# Designing a nanobody against a DUF1801 domain-containing protein

Target, a DUF1801 domain-containing protein from a Chloroflexota bacterium: MRGVMTQMKGKTSQSKPRDVEAYIAAAPKAVQTLLNELRQVIKSAAPQAKEKISYGMPSYDHHGRVAYFAGYEGHVGLYGVAHVKTAHDDEVTQYLESQSTLRFPVGQRLPVALIRKLIEARVKENEAERP

Starting nanobody, numbered sequentially rather than by an antibody scheme: QVQLQQSGGGLVQAGGSLRLSCAASGRTGSIIATGWFRQAPGKEREFVGGIFLPGGSTTYADSVRGRFTISRDDAKATVYLQMNSLKPEDTAVYYCATEDYYSSSSSSGDYSIWGQGTQVTVSS

The two are predicted to dock like this:
Amino acid sequence: MRGVMTQMKGKTSQSKPRDVEAYIAAAPKAVQTLLNELRQVIKSAAPQAKEKISYGMPSYDHHGRVAYFAGYEGHVGLYGVAHVKTAHDDEVTQYLESQSTLRFPVGQRLPVALIRKLIEARVKENEAERP
Amino acid sequence: QVQLQQSGGGLVQAGGSLRLSCAASGRTGSIIATGWFRQAPGKEREFVGGIFLPGGSTTYADSVRGRFTISRDDAKATVYLQMNSLKPEDTAVYYCATEDYYSSSSSSGDYSIWGQGTQVTVSS
């Protein structure tokens, strides 16, 4: 059930990625470097998180869900961290697409320090909420 | 917190159609995904289909692909399962379930909040 959901990307997909490497390899070429960079930031910020495929996209679990990301034709999306309390500064606002979604266009550098802060804060929230 | 209210089930003849509704209330802005599951008597619960709300991407189990369609009405915080060309083997209790950012638990991995279930019966 989990891990068999259809991959999401900038165009219709008929295959389900086995893992994050396969997901990124099938993503639009324009975003593959950005996706790899985002993956590495998340892995470094949450080294104990379990990496898997959920909802057809890369996802990370540590005492619950930490984050998801997905690649589209012109940007990457980061989900699950937009609401974290330490994320209410002005820097987050410039990347918000919606209440739940951060958007990072191709051709721009990822805000690595911000993303790391958001992931670390989410990990702490999960550990505190872990009953 | 989020609560889910289901509606729309019932009895229908084979070949017919039904639309199930899954209406969310409470902190609905935190919902990231909604899935549909079903459980026939004596069988394991199985995934039917789901929608990832950012972007609207949908997935379906092979047994329902081409016959079932998931859609949504964001103003009503409601997700629908349109079931067409129904077969007797589609008879089951159907559940909707959601995942949100605040959830730290999962009974099916990715989904933590479940609706009450809706019976669908397809007669031959």

All structures and binding effects here are model predictions, and experiments might show otherwise.

## Trial 1

The first substitutions were S57→R/D110→Y. In the binder's CDR2, S57 lay against target M8. In CDR3, D110 formed a salt bridge with target R65 and hydrogen bonds with target S54 and Y55. Computationally, this variant bound more favorably than the starting design and became the reference.

The pose shifted. R57 hydrogen-bonded to the backbone of target Y55, while Y110 hydrogen-bonded to target K52 and rested against D61 and R65. A neutral ring may suit this site of mixed charges better than a carboxylate, although either substitution could have supplied the gain.

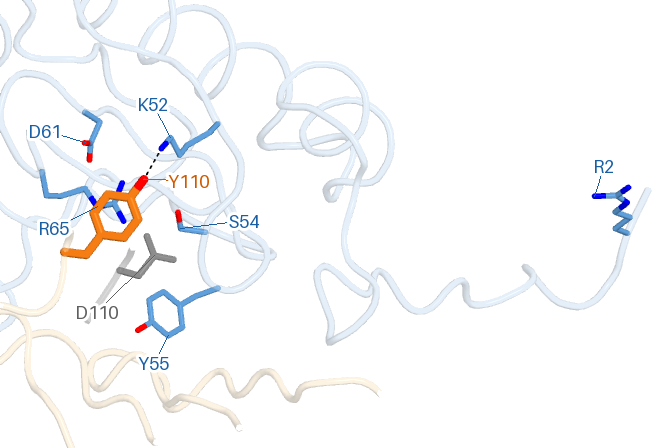
D110→Y near target K52, S54, Y55, D61 and R65, with the old side chain gray, the new one orange and target residues blue. Only one of the repeated predictions is pictured each time, with dashes for its possible hydrogen bonds; only those that persist from model to model count as bonds in the text.

## Trial 2

Next came G29→S/I32→L/T59→K/S103→Y. In CDR1, G29 grazed target H83 and Q99, and I32 touched target Y68. T59 in CDR2 lay against target Y55, and S103 in CDR3 had no steady partner. Predicted affinity improved, and all four substitutions entered the reference.

L32 reached target R65 as well as Y68, and K59 added a hydrogen bond to target S54. S29 and Y103 made no lasting contact, while binder Y101 and Y102 lost hydrogen bonds. The added reach of leucine and lysine may have outweighed those losses, but neither was tested alone.

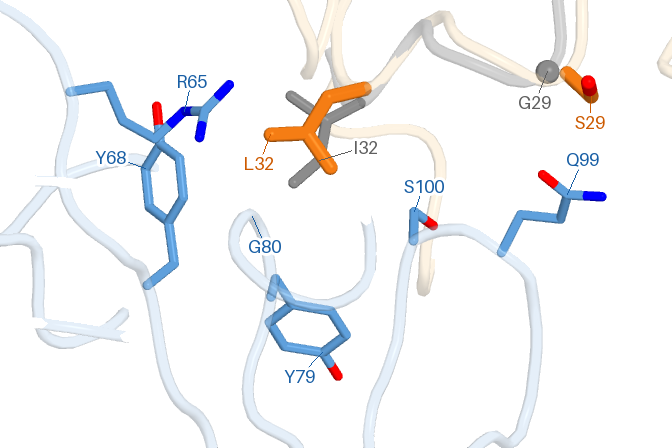
I32→L and G29→S near target R65, Y68, Y79 and Q99.

## Trial 3

Y101→I altered a CDR3 residue that packed against target H83, Q99 and S100 and made a backbone hydrogen bond with R122. The variant was predicted to bind far more tightly and became the reference.

I101 kept those contacts and added backbone hydrogen bonds with target R65 and H83. Binder Y103 also gained one with target R122. Since isoleucine's side chain cannot hydrogen-bond, its compact, branched shape probably helped by letting the loop's main chain settle against the target.

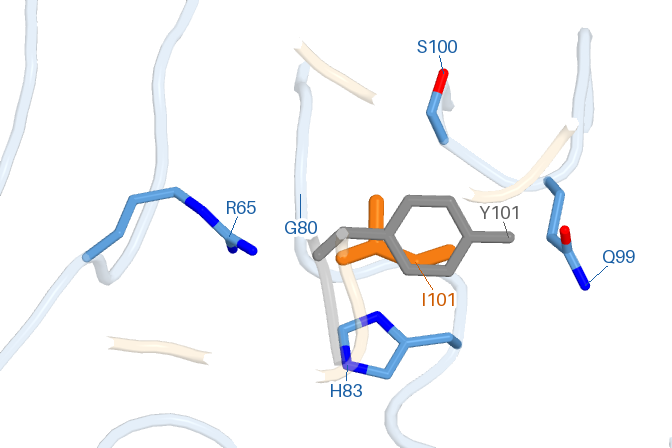
Y101→I near target R65, H83, Q99 and S100.

## Trial 4

This trial combined S29→A/I51→V/S107→D/Y110→D. In the current reference, S29 hydrogen-bonded to target Q99, I51 in CDR2 brushed target Y55, and S107 in CDR3 had no regular contact. Y110 hydrogen-bonded to target K52 and D61. Computed affinity fell sharply, and the reference was kept.

No reliable pose emerged. Removing the serine hydroxyl and returning a negative charge to the neighborhood of target D61 were plausible costs, but their effects could not be separated from the others.

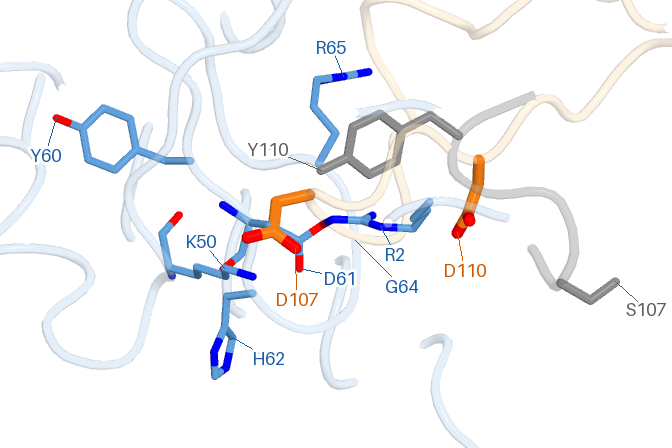
Y110→D and S107→D, overlaid on the reference pose near target D61, G64 and R65.

## Trial 5

G55→I added a side chain at a CDR2 position with no steady target contact. The prediction indicated a probably neutral change, and it was not adopted.

I55 packed against target M57 and Y79. These are suitable nonpolar partners, but any benefit may have been offset by the loss of glycine's backbone freedom.

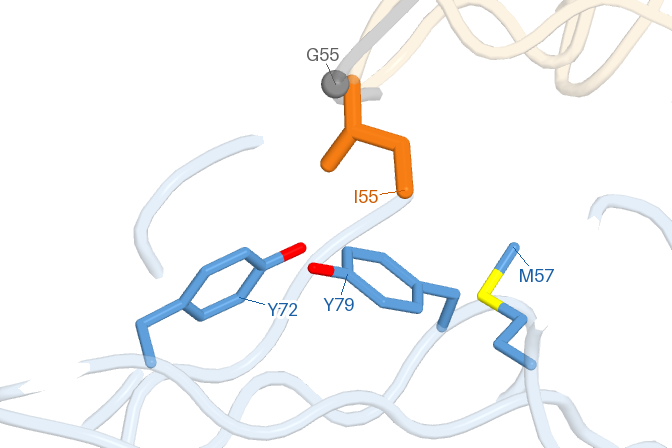
G55→I near target M57, Y72 and Y79.

## Trial 6

The substitutions were I51→S/F52→L/K59→L/Y111→N. I51 had only marginal contact with target Y55, whereas F52 in CDR2 packed against target Y55, M57, Y68 and Y79. K59 hydrogen-bonded to target S54, and Y111 in CDR3 to target Y55. In the model, the variant bound much less favorably than the reference and was discarded.

Its placement on the target was uncertain. The changes removed aromatic rings and hydrogen-bonding groups around target Y55 all at once, which probably undermined that patch without revealing which loss mattered most.

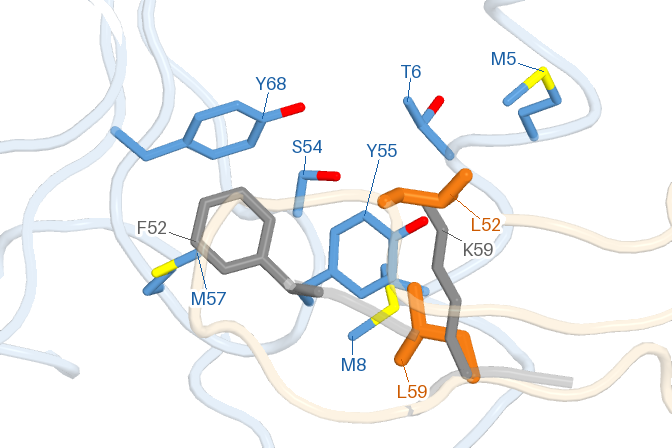
F52→L and K59→L, overlaid on the reference pose near target S54, Y55, M57 and Y68.

## Trial 7

G55→I/S107→R changed two binder residues that lacked stable contacts. Predicted affinity was essentially unaltered, so the reference stood.

I55 again met target M57 and Y79, and R107 touched P131 at the end of the target chain. Binder E99 lost its packing against target Y68. As in trial 5, extra contact at the periphery apparently brought no net benefit.

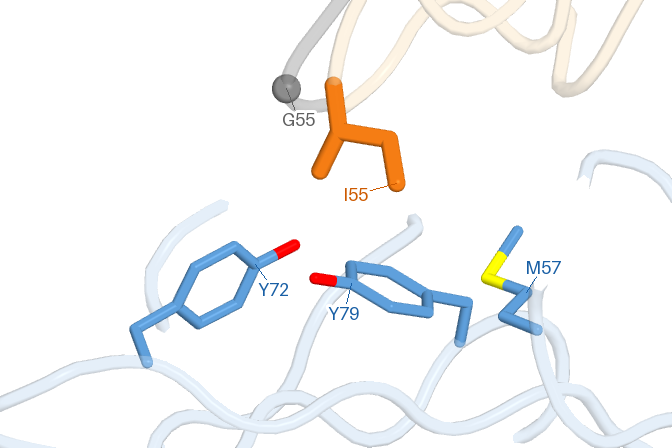
G55→I beside target M57, Y72 and Y79.

## Trial 8

K59→T/Y110→D restored two starting residues. K59 had engaged target S54 and Y55, and Y110 had engaged target K52, D61, G64 and R65. The variant was expected to bind far less tightly than the reference and was set aside.

The pose moved, and T59 kept the packing on target Y55 but not the bond to S54. D110 regained its salt bridge with target R65, yet sat close to the like-charged D61. Binder D100 and Y103 lost backbone hydrogen bonds with target R65 and R122, respectively. Charge repulsion and these lost bonds probably outweighed the salt bridge, though the two substitutions were not separated.

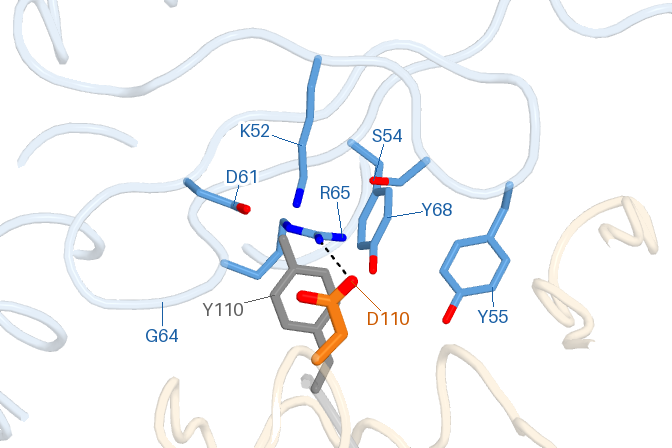
Y110→D near target K52, D61, G64 and R65.

## Trial 9

S108→G/Y111→F changed two CDR3 residues. S108 had no consistent partner, and Y111 hydrogen-bonded to target Y55. Modelled affinity stayed about level, and neither substitution was retained.

G108 likewise made no steady contact, while F111, lacking the hydroxyl, only skimmed target Y55. This suggested that the hydrogen bond was dispensable when the ring remained.

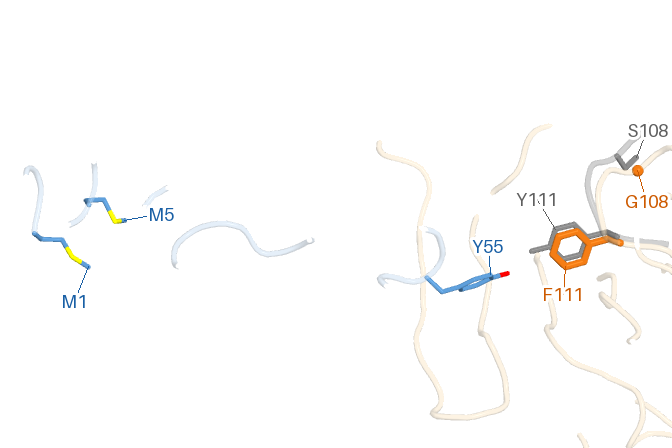
Y111→F and S108→G near target M1, M5 and Y55.

## Trial 10

Y111→R replaced the same tyrosine, the partner of target Y55, with a flexible cation. The prediction pointed to a much worse binder, and the reference remained.

No dependable pose was found. Taken with trial 9, this suggested that position 111 needed an uncharged aromatic side chain, perhaps to support CDR3's shape.

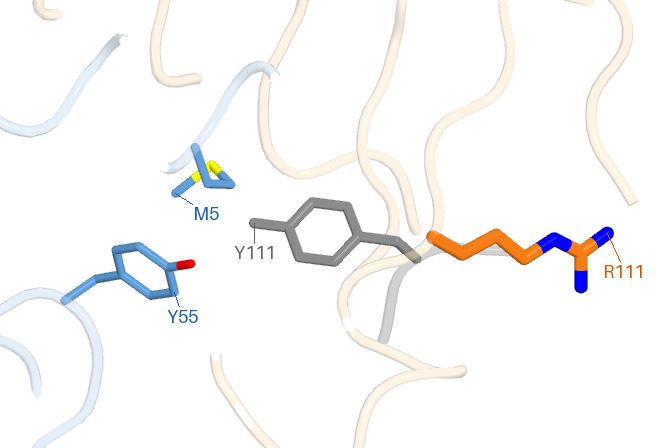
Y111→R near target M5 and Y55.

## Trial 11

This variant carried I51→P/I101→T/Y102→V/Y103→I. I51 lightly touched target Y55, and I101 made backbone hydrogen bonds with target R65, H83 and R122. Y102 packed on target H83 and hydrogen-bonded to Q99, while Y103 made a backbone bond with R122. Computed binding was far less favorable, and the variant was dropped.

The complex could not be modelled with confidence. Rewriting this stretch of CDR3 may have disturbed its backbone bonds, but proline could equally have distorted the start of CDR2.

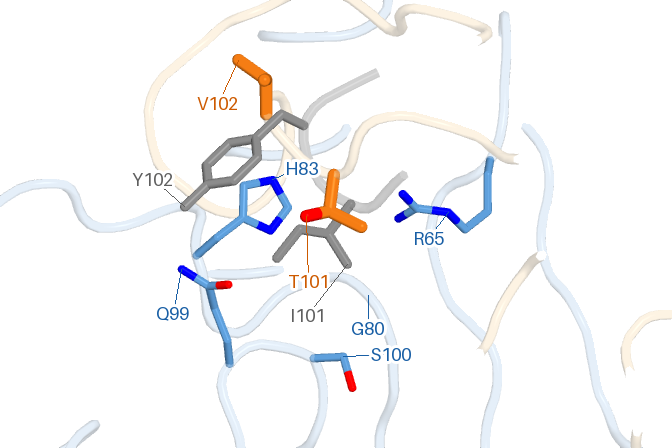
I101→T and Y102→V, overlaid on the reference pose near target R65, H83, Q99 and S100.

## Trial 12

In G50→Y/I51→L/I101→Y/Y102→T, the first two positions lay in CDR2, just within reach of target Y55. I101 engaged target R65, H83, Q99, S100 and R122, and Y102 met H83 and Q99. Predicted affinity was severely compromised, leaving the reference in place.

In a shifted pose, Y50 packed on target Y55, L51 lost contact, and binder K59 let go of target S54 and Y55. Y101 kept only its packing on target H83 and backbone bond with R122, and T102 merely grazed target E129. The poorer contacts at 101 agreed with trial 3, although crowding by Y50 may also have contributed.

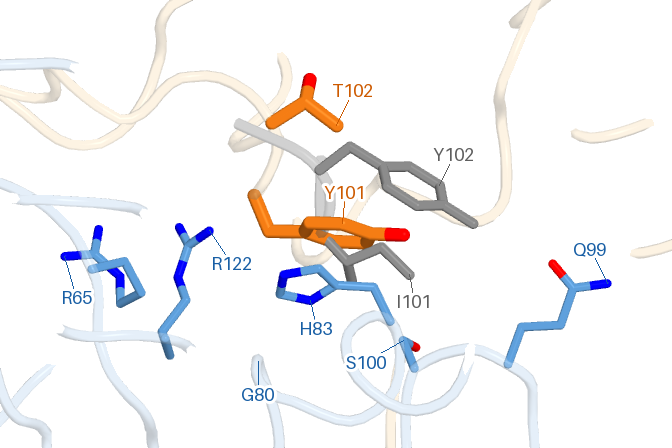
I101→Y and Y102→T near target R65, H83, Q99 and R122.

## Trial 13

E99→K reversed the charge of a CDR3 residue that formed a salt bridge with target R65 and a hydrogen bond with target Y68. The variant was predicted to bind much more weakly and was not kept.

It yielded no trustworthy pose. Lysine presumably replaced attraction to R65 with repulsion, and it could not accept a hydrogen bond from Y68.

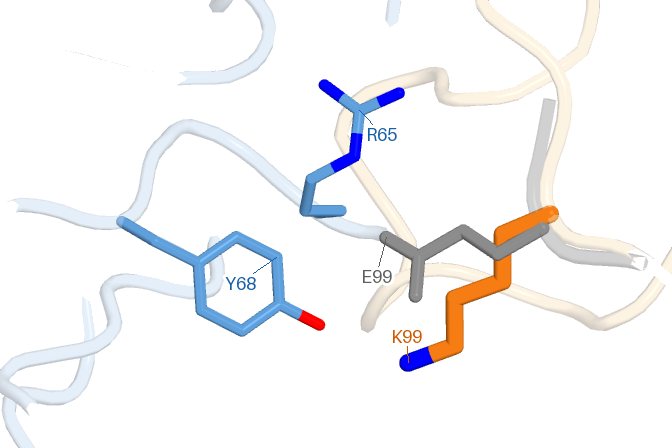
E99→K, overlaid on the reference pose near target R65 and Y68.

## Trial 14

The substitutions were K59→P/E99→Y/I101→L/G109→F. K59 contacted target S54 and Y55, E99 paired with target R65, and I101 packed on target H83, Q99 and S100. G109 in CDR3 had no steady contact. Modelled affinity dropped steeply, and the reference was unchanged.

No pose was well supported. Losing the carboxylate at 99 was a plausible cause, as in trial 13, but proline or the bulk at 109 could also have interfered. Leucine at 101 could not be judged separately.

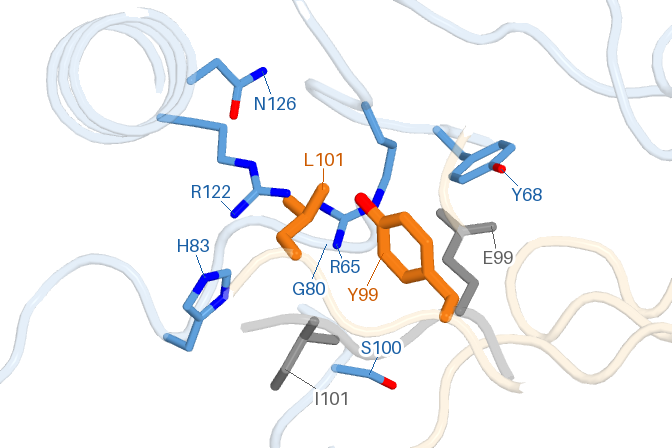
I101→L and E99→Y, overlaid on the reference pose near target R65, Y68, H83 and R122.

## Trial 15

G109→I changed only that glycine, which had no regular partner on the target. The prediction indicated a worse binder, and the substitution was not adopted.

I109 made no steady contact either, so the interface did not explain the loss. Glycine may have permitted a loop conformation that larger residues strained.

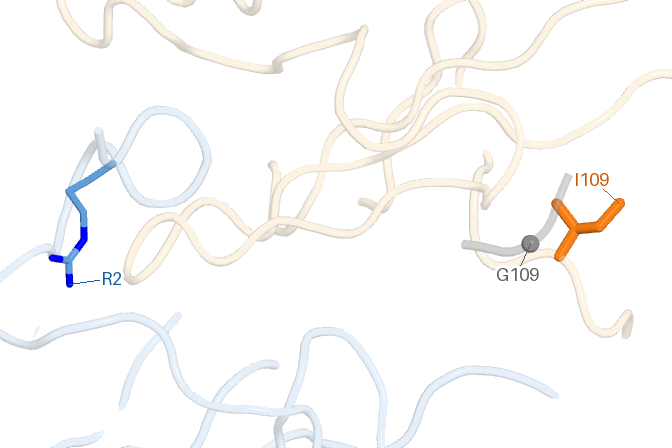
G109→I with target R2.

## What the predictions favored

The best design was the reference from trial 3, carrying G29→S/I32→L/S57→R/T59→K/Y101→I/S103→Y/D110→Y. It had a confidently modelled interface and was predicted to bind far better than the start.

Final nanobody: QVQLQQSGGGLVQAGGSLRLSCAASGRTSSILATGWFRQAPGKEREFVGGIFLPGGRTKYADSVRGRFTISRDDAKATVYLQMNSLKPEDTAVYYCATEDIYYSSSSSGYYSIWGQGTQVTVSS

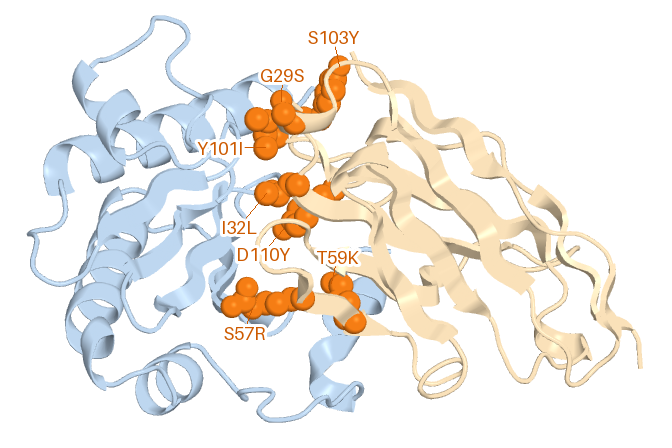
The final complex, with the target pale blue, the binder pale orange and side chains that differ from the start as orange spheres.

The predictions favored a CDR3 that engaged target R65, H83 and R122 through backbone hydrogen bonds. Single substitutions gave the clearest guidance: compact isoleucine rather than tyrosine at binder position 101, acidic glutamate at 99 facing target R65, an aromatic ring rather than arginine at 111, and glycine rather than isoleucine at 109.

Combined substitutions gave weaker support for neutral tyrosine at 110 beside target K52 and D61, nonpolar leucine at 32 against target Y68, and long hydrogen-bond donors at 57 and 59 near target Y55. Binder F52 supplied a ring to the patch of target Y55, M57, Y68 and Y79, and binder Y102 met target H83 and Q99.

Extra bulk at binder positions 55 and 107 brought no predicted gain. The models argued against a positive charge at 99 or 111, an acid at 110 close to target D61, and changes that cost CDR3 its backbone hydrogen bonds.